User: The target is a response regulator from Pseudomonadota, possibly just one domain, and the binder is a nanobody. How does the starting design sit?

Target: MSLNRIIGGTESILVVEDDRLVREHLVARLEEMGYRVTAAETGPQALNALKQTPDIDLLLTDMVLPGGMKGRVLADTARGVLRDLKVLFTSGYSENAIVHPGRLDPGVELLGKPYRRDQLAAKVRKVLDKV

Starting nanobody: QVQLQESGGGLVQAGGSLRLSCAASGSSIRNTVAGWYRQAPGKQRELVAAIYGSSYTEYANSVKGRFTISRDNAANTVYLQMNSLKPEDTAVYYCNVFLGLRGEPPRDYWGQGTQVTVSS

Reply: All structures and binding changes here are computed predictions, not laboratory measurements. Numbering runs sequentially along each chain, without an antibody scheme.

The nanobody covers a helical patch and adjoining loops. CDR1 meets target Asp76, Gly80 and Arg83, while CDR2 lies against target Leu47, Gly68, Met69 and Thr77. CDR3 reaches target Lys51, Pro54, Val81 and Leu82. Each trial mutates the template, the best nanobody so far, and is compared with it.

User: What does serine 55 to methionine do?

Reply: Predicted binding is weaker. Ser55 in CDR2 grazes target Val73, whereas methionine finds no lasting partner, and the binder's Tyr52 loses its packing against target Thr77. The longer side chain may unsettle the loop.

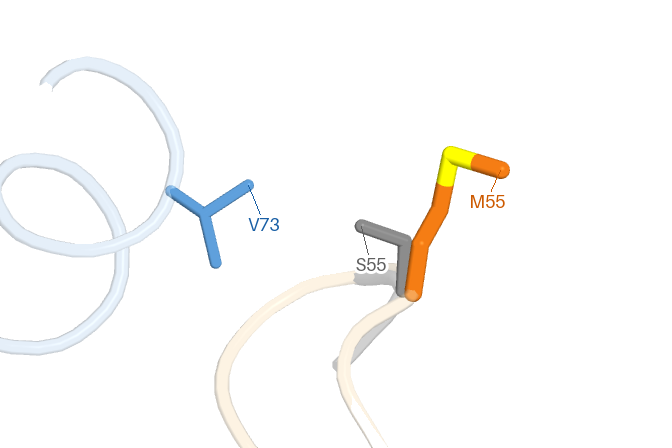
Serine 55 to methionine near target Val73, with the old side chain gray, the new one orange and target residues blue. Only one of the repeated predictions is pictured each time, with dashes for its possible hydrogen bonds; only those that persist from model to model count as bonds in the text.

User: And tyrosine 56 to phenylalanine?

Reply: Predicted affinity is about the same, so the template keeps tyrosine. Either ring in this CDR2 position rests on target Gly68 and Met69, suggesting that the hydroxyl adds little.

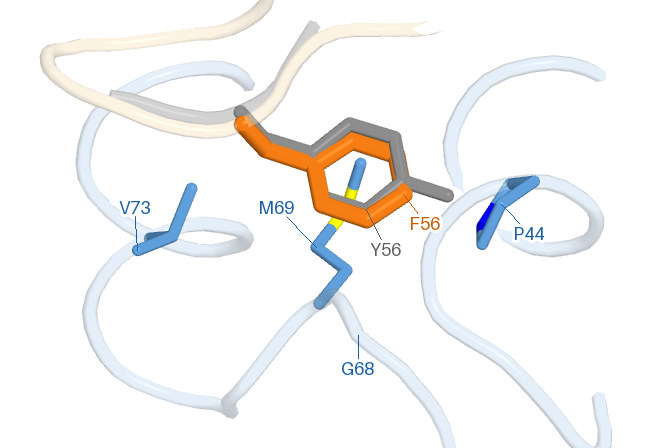
Tyrosine 56 to phenylalanine, with target Pro44, Gly68, Met69 and Val73.

User: What about tyrosine 52 to leucine?

Reply: This is a poorer predicted binder. Tyr52 in CDR2 spans target Leu47, Met69 and Thr77, and the leucine variant has no reliable placement. Leucine is hydrophobic too, but probably lacks the ring's reach and flat surface.

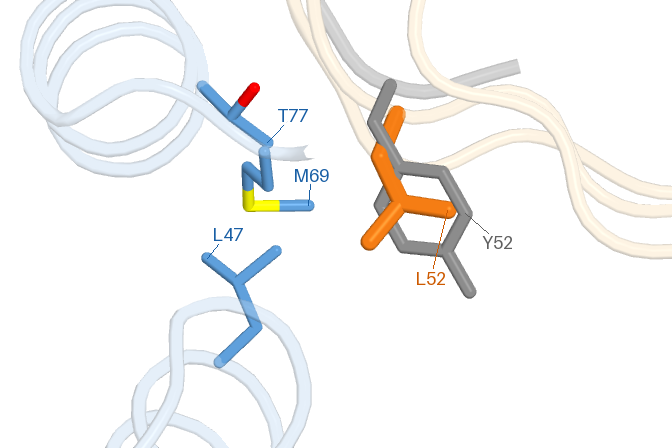
Tyrosine 52 to leucine, with target Leu47, Met69 and Thr77.

User: Suppose glycine 53 to asparagine comes with phenylalanine 98 to leucine?

Reply: Predicted affinity falls. In the template, the Gly53 backbone hydrogen-bonds to target Thr77, and Phe98 in CDR3 presses against target Lys51 and Val81. The variant's pose is uncertain. Asparagine could crowd the CDR2 turn, or leucine could pack less well, but the effects cannot be separated.

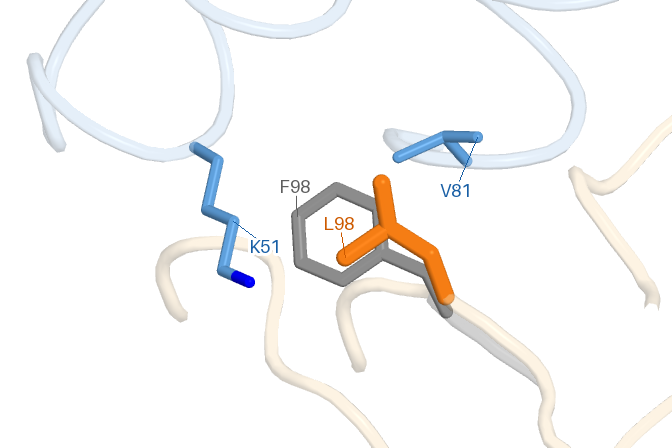
Phenylalanine 98 to leucine, with target Lys51 and Val81.

User: How does asparagine 31 to histidine fare?

Reply: The predicted effect is negative. Both residues lie against target Asp76 from CDR1. Elsewhere, the binder's Gly100 gains a backbone hydrogen bond to target Arg83, while its Tyr52 slips off target Thr77. The bulkier ring may shift the nanobody at a cost the new bond does not repay.

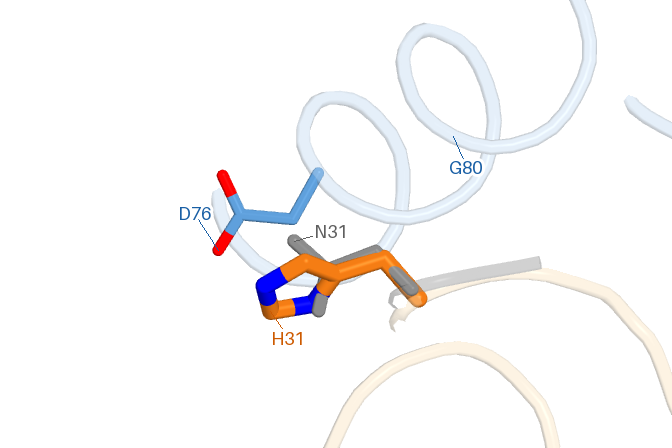
Asparagine 31 to histidine, with target Asp76 and Gly80.

User: What happens with tyrosine 52 to serine plus proline 106 to isoleucine?

Reply: Predicted binding is much weaker, with no dependable pose. Serine removes the ring that covers target Leu47, Met69 and Thr77. Isoleucine replaces a rigid CDR3 proline nestled against target Pro54, Val81 and Leu82. Losing the ring fits the earlier leucine result, though either mutation could contribute.

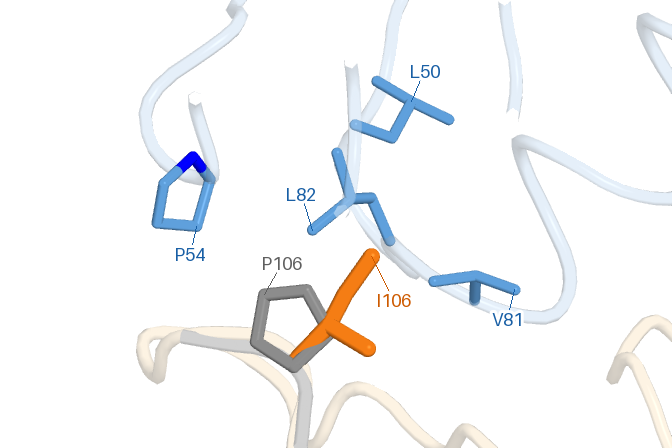
Proline 106 to isoleucine, with the variant laid onto the earlier design's pose beside target Leu50, Pro54, Val81 and Leu82.

User: And phenylalanine 98 to tyrosine?

Reply: There is no appreciable change in predicted affinity, and phenylalanine stays. Both rings contact target Lys51 and Val81, so the added hydroxyl seems tolerated without being useful.

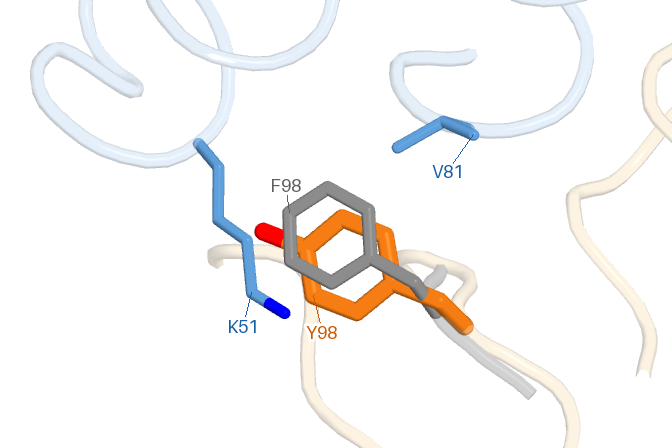
Phenylalanine 98 to tyrosine, with target Lys51 and Val81.

User: What does aspartate 108 to alanine do?

Reply: The predicted effect is roughly neutral, and the template keeps aspartate. Asp108 in CDR3 forms a salt bridge with target Lys51, while alanine makes no steady contact. Exposed charge pairs often contribute little because water competes for both partners, which may apply here.

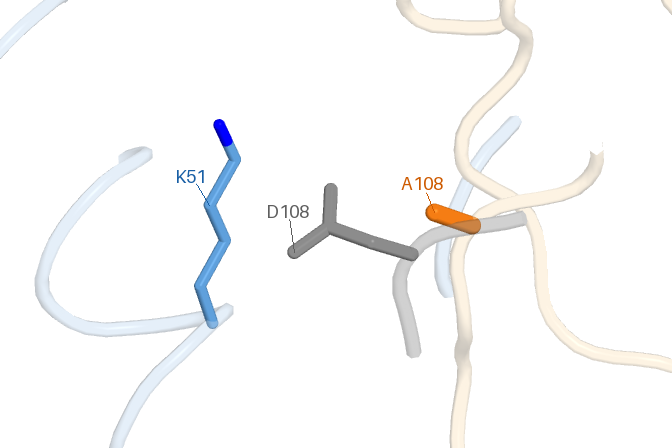
Aspartate 108 to alanine, with target Lys51.

User: How about valine 33 to glutamine?

Reply: Predicted affinity rises, and this becomes the template. Val33 in CDR1 only brushes target Thr77 and Val81. Glutamine extends that light touch to target Leu47 and Lys51, while the binder's Asn31 loosens against target Asp76. A longer side chain with a polar tip may suit this mixed surface, although such faint contacts do not fully explain the gain.

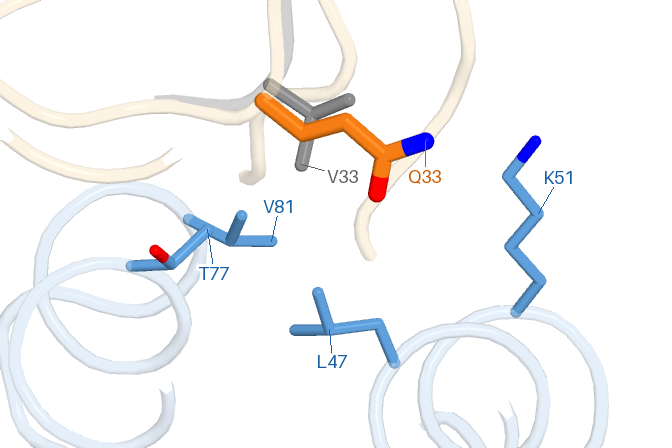
Valine 33 to glutamine, with target Leu47, Lys51, Thr77 and Val81.

User: What of leucine 99 to asparagine together with arginine 102 to lysine?

Reply: The pair makes a poorer predicted binder. Leu99 in CDR3 skims target Gly80, Val81 and Arg83, and asparagine no longer reaches Arg83. The template's Arg102 forms a salt bridge with target Asp84, which lysine fails to hold despite having the same charge. Either loss could matter.

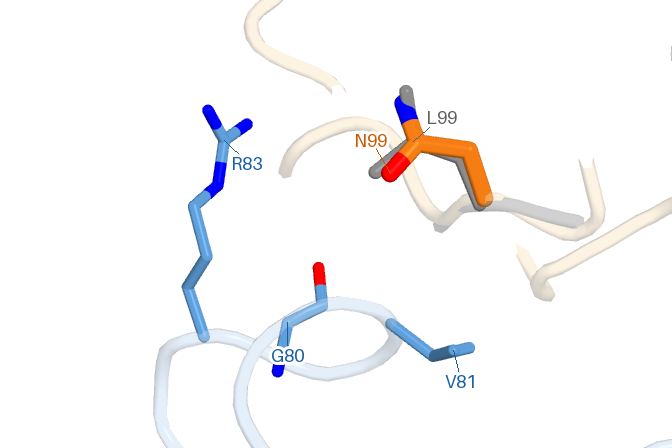
Leucine 99 to asparagine, with target Gly80, Val81 and Arg83.

User: And asparagine 31 to histidine with leucine 99 to methionine?

Reply: Predicted affinity falls sharply. The template's Asn31 lightly touches target Asp76, Thr77 and Gly80, and Leu99 borders the same stretch, but the variant cannot be placed with confidence. Histidine alone was unfavorable on the earlier template, so it plausibly bears part of the cost.

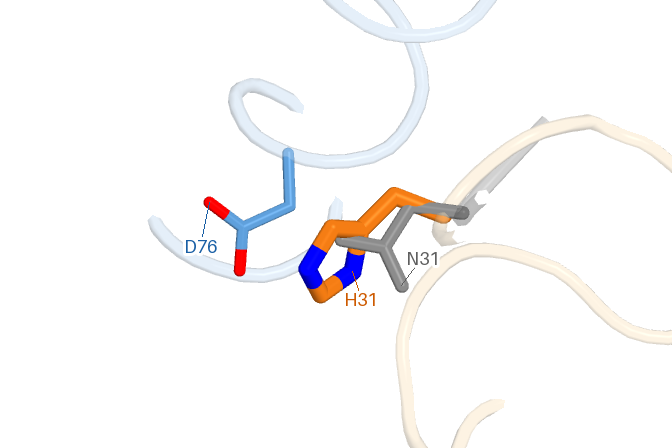
Asparagine 31 to histidine, with target Asp76.

User: What about asparagine 31 to leucine alone?

Reply: The predicted effect is strongly negative, and again no clear pose emerges. Leucine is close to asparagine in size but cannot hydrogen-bond through its side chain, a likely drawback beside target Asp76. Taken with histidine, this suggests that the position needs both compactness and polarity.

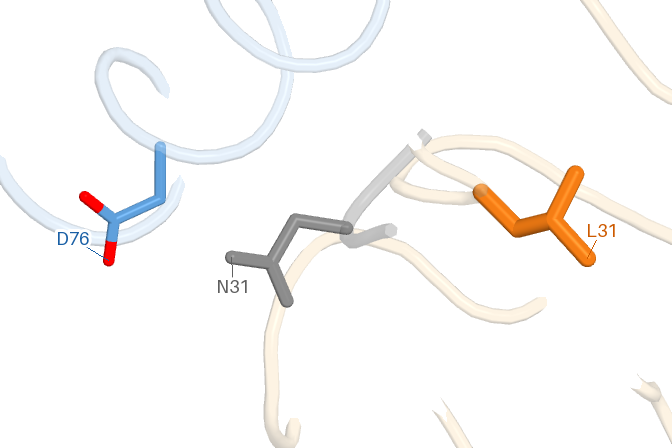
Asparagine 31 to leucine, with the variant laid onto the earlier design's pose beside target Asp76.

User: How does threonine 32 to arginine with phenylalanine 98 to methionine fare?

Reply: It is a far poorer predicted binder, with an unresolved position on the target. Thr32 in CDR1 sits against target Gly80, and Phe98 now touches target Leu50, Lys51 and Val81. Packing against glycine brings the backbone close, so arginine may not fit, but this trial cannot assign the loss to either mutation.

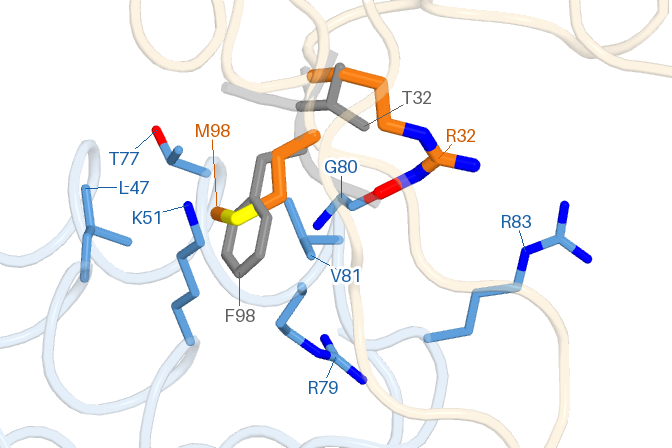
Threonine 32 to arginine and phenylalanine 98 to methionine, with target Leu47, Lys51, Thr77, Arg79, Gly80, Val81 and Arg83.

User: And glycine 100 to aspartate?

Reply: Predicted binding becomes much weaker. Gly100 in CDR3 hydrogen-bonds to target Val81, backbone to backbone, whereas the aspartate variant has no trustworthy pose. Such a close approach probably depends on glycine's small size and flexibility, and a negative charge near target Asp84 could add to the penalty.

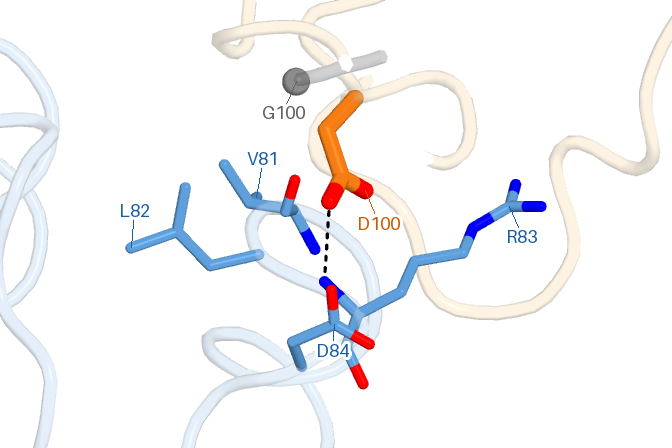
Glycine 100 to aspartate, with target Val81, Leu82, Arg83 and Asp84.

User: What does leucine 99 to methionine do by itself?

Reply: Predicted affinity drops. Methionine still grazes target Gly80 and Val81 but loses target Arg83, and the binder's Arg102 lets go of target Asp84. The same contacts vanished in the trial containing Asn99, so leucine's branched, hydrophobic shape may help position this part of CDR3.

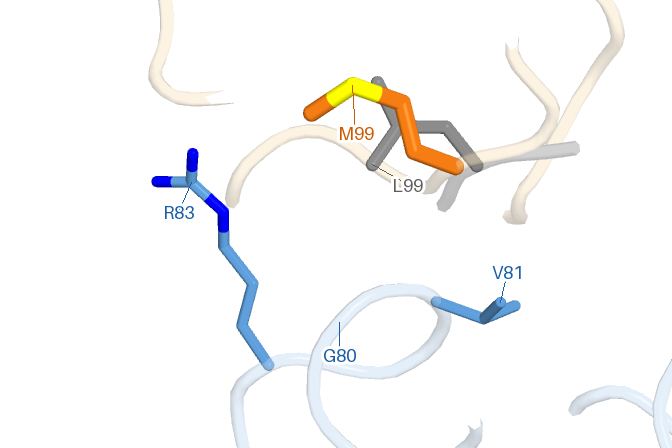
Leucine 99 to methionine, with target Gly80, Val81 and Arg83.

User: What about threonine 32 to alanine?

Reply: The result is a better predicted binder, which takes over as the template. Alanine packs against target Gly80 just as threonine does, so the contacts offer no direct explanation. A lone methyl group may fit more comfortably against the helix, with no hydroxyl to bury.

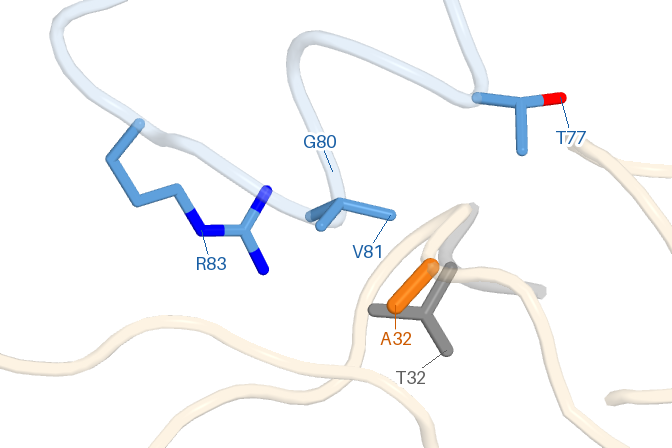
Threonine 32 to alanine, with target Thr77, Gly80, Val81 and Arg83.

User: And tyrosine 56 to phenylalanine with phenylalanine 98 to methionine?

Reply: Predicted binding is stronger, and both mutations join the template. Phe56 keeps tyrosine's contacts with target Gly68, Met69 and Val73. Met98 retains target Lys51 and Val81 while trading target Leu50 for Leu47. The binder's Pro106 moves off target Pro54 and onto Leu50 and Lys51.

Flexible methionine may let CDR3 settle more closely. Phe56 was neutral earlier, but on a different template, so neither mutation can take sole credit. Since Met98 is acceptable here, Arg32 looks the likelier cause of their earlier joint loss.

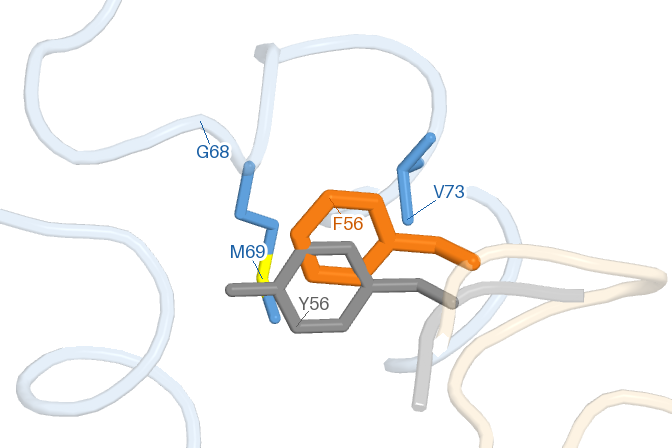
Tyrosine 56 to phenylalanine, with target Gly68, Met69 and Val73.

User: Which design is best overall?

Reply: The current template, which carries Ala32, Gln33, Phe56 and Met98. It is a far better predicted binder than the start, and its modelled interface is confident.

Final nanobody: QVQLQESGGGLVQAGGSLRLSCAASGSSIRNAQAGWYRQAPGKQRELVAAIYGSSFTEYANSVKGRFTISRDNAANTVYLQMNSLKPEDTAVYYCNVMLGLRGEPPRDYWGQGTQVTVSS

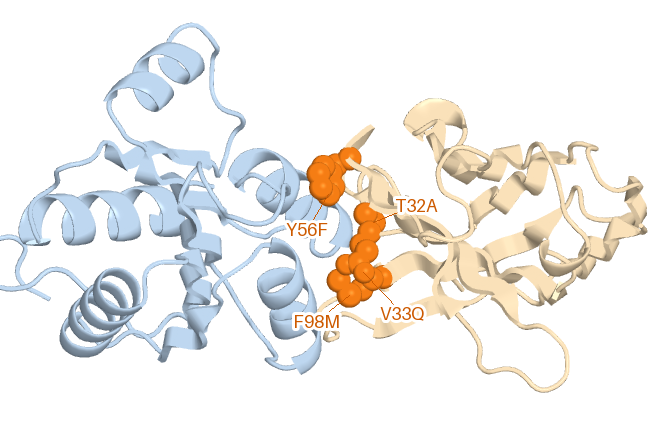
The whole final complex, with the target pale blue, the nanobody pale orange and the side chains that differ from the start as orange spheres.

User: So what does this target want from a binder?

Reply: The predictions favor hydrophobic packing alongside close backbone contacts. In CDR2, that means Tyr52 across target Leu47, Met69 and Thr77, and an aromatic ring at 56 over target Gly68, Met69 and Val73. In CDR3, Met98 and Pro106 cover the area around target Lys51 and Val81, with Leu99 alongside.

Close approaches favor small binder residues: Ala32 against target Gly80, and Gly100 bonded to the target Val81 backbone. Gly53 bonds to target Thr77, though it and Pro106 were never changed alone. In CDR1, the predictions also prefer compact, polar Asn31 and the longer reach of Gln33. The binder's Asp108 salt bridge appears dispensable.

They argue against losing the ring at binder position 52, putting histidine or leucine at 31, methionine at 55 or 99, or aspartate at 100, and probably against a bulky side chain at 32.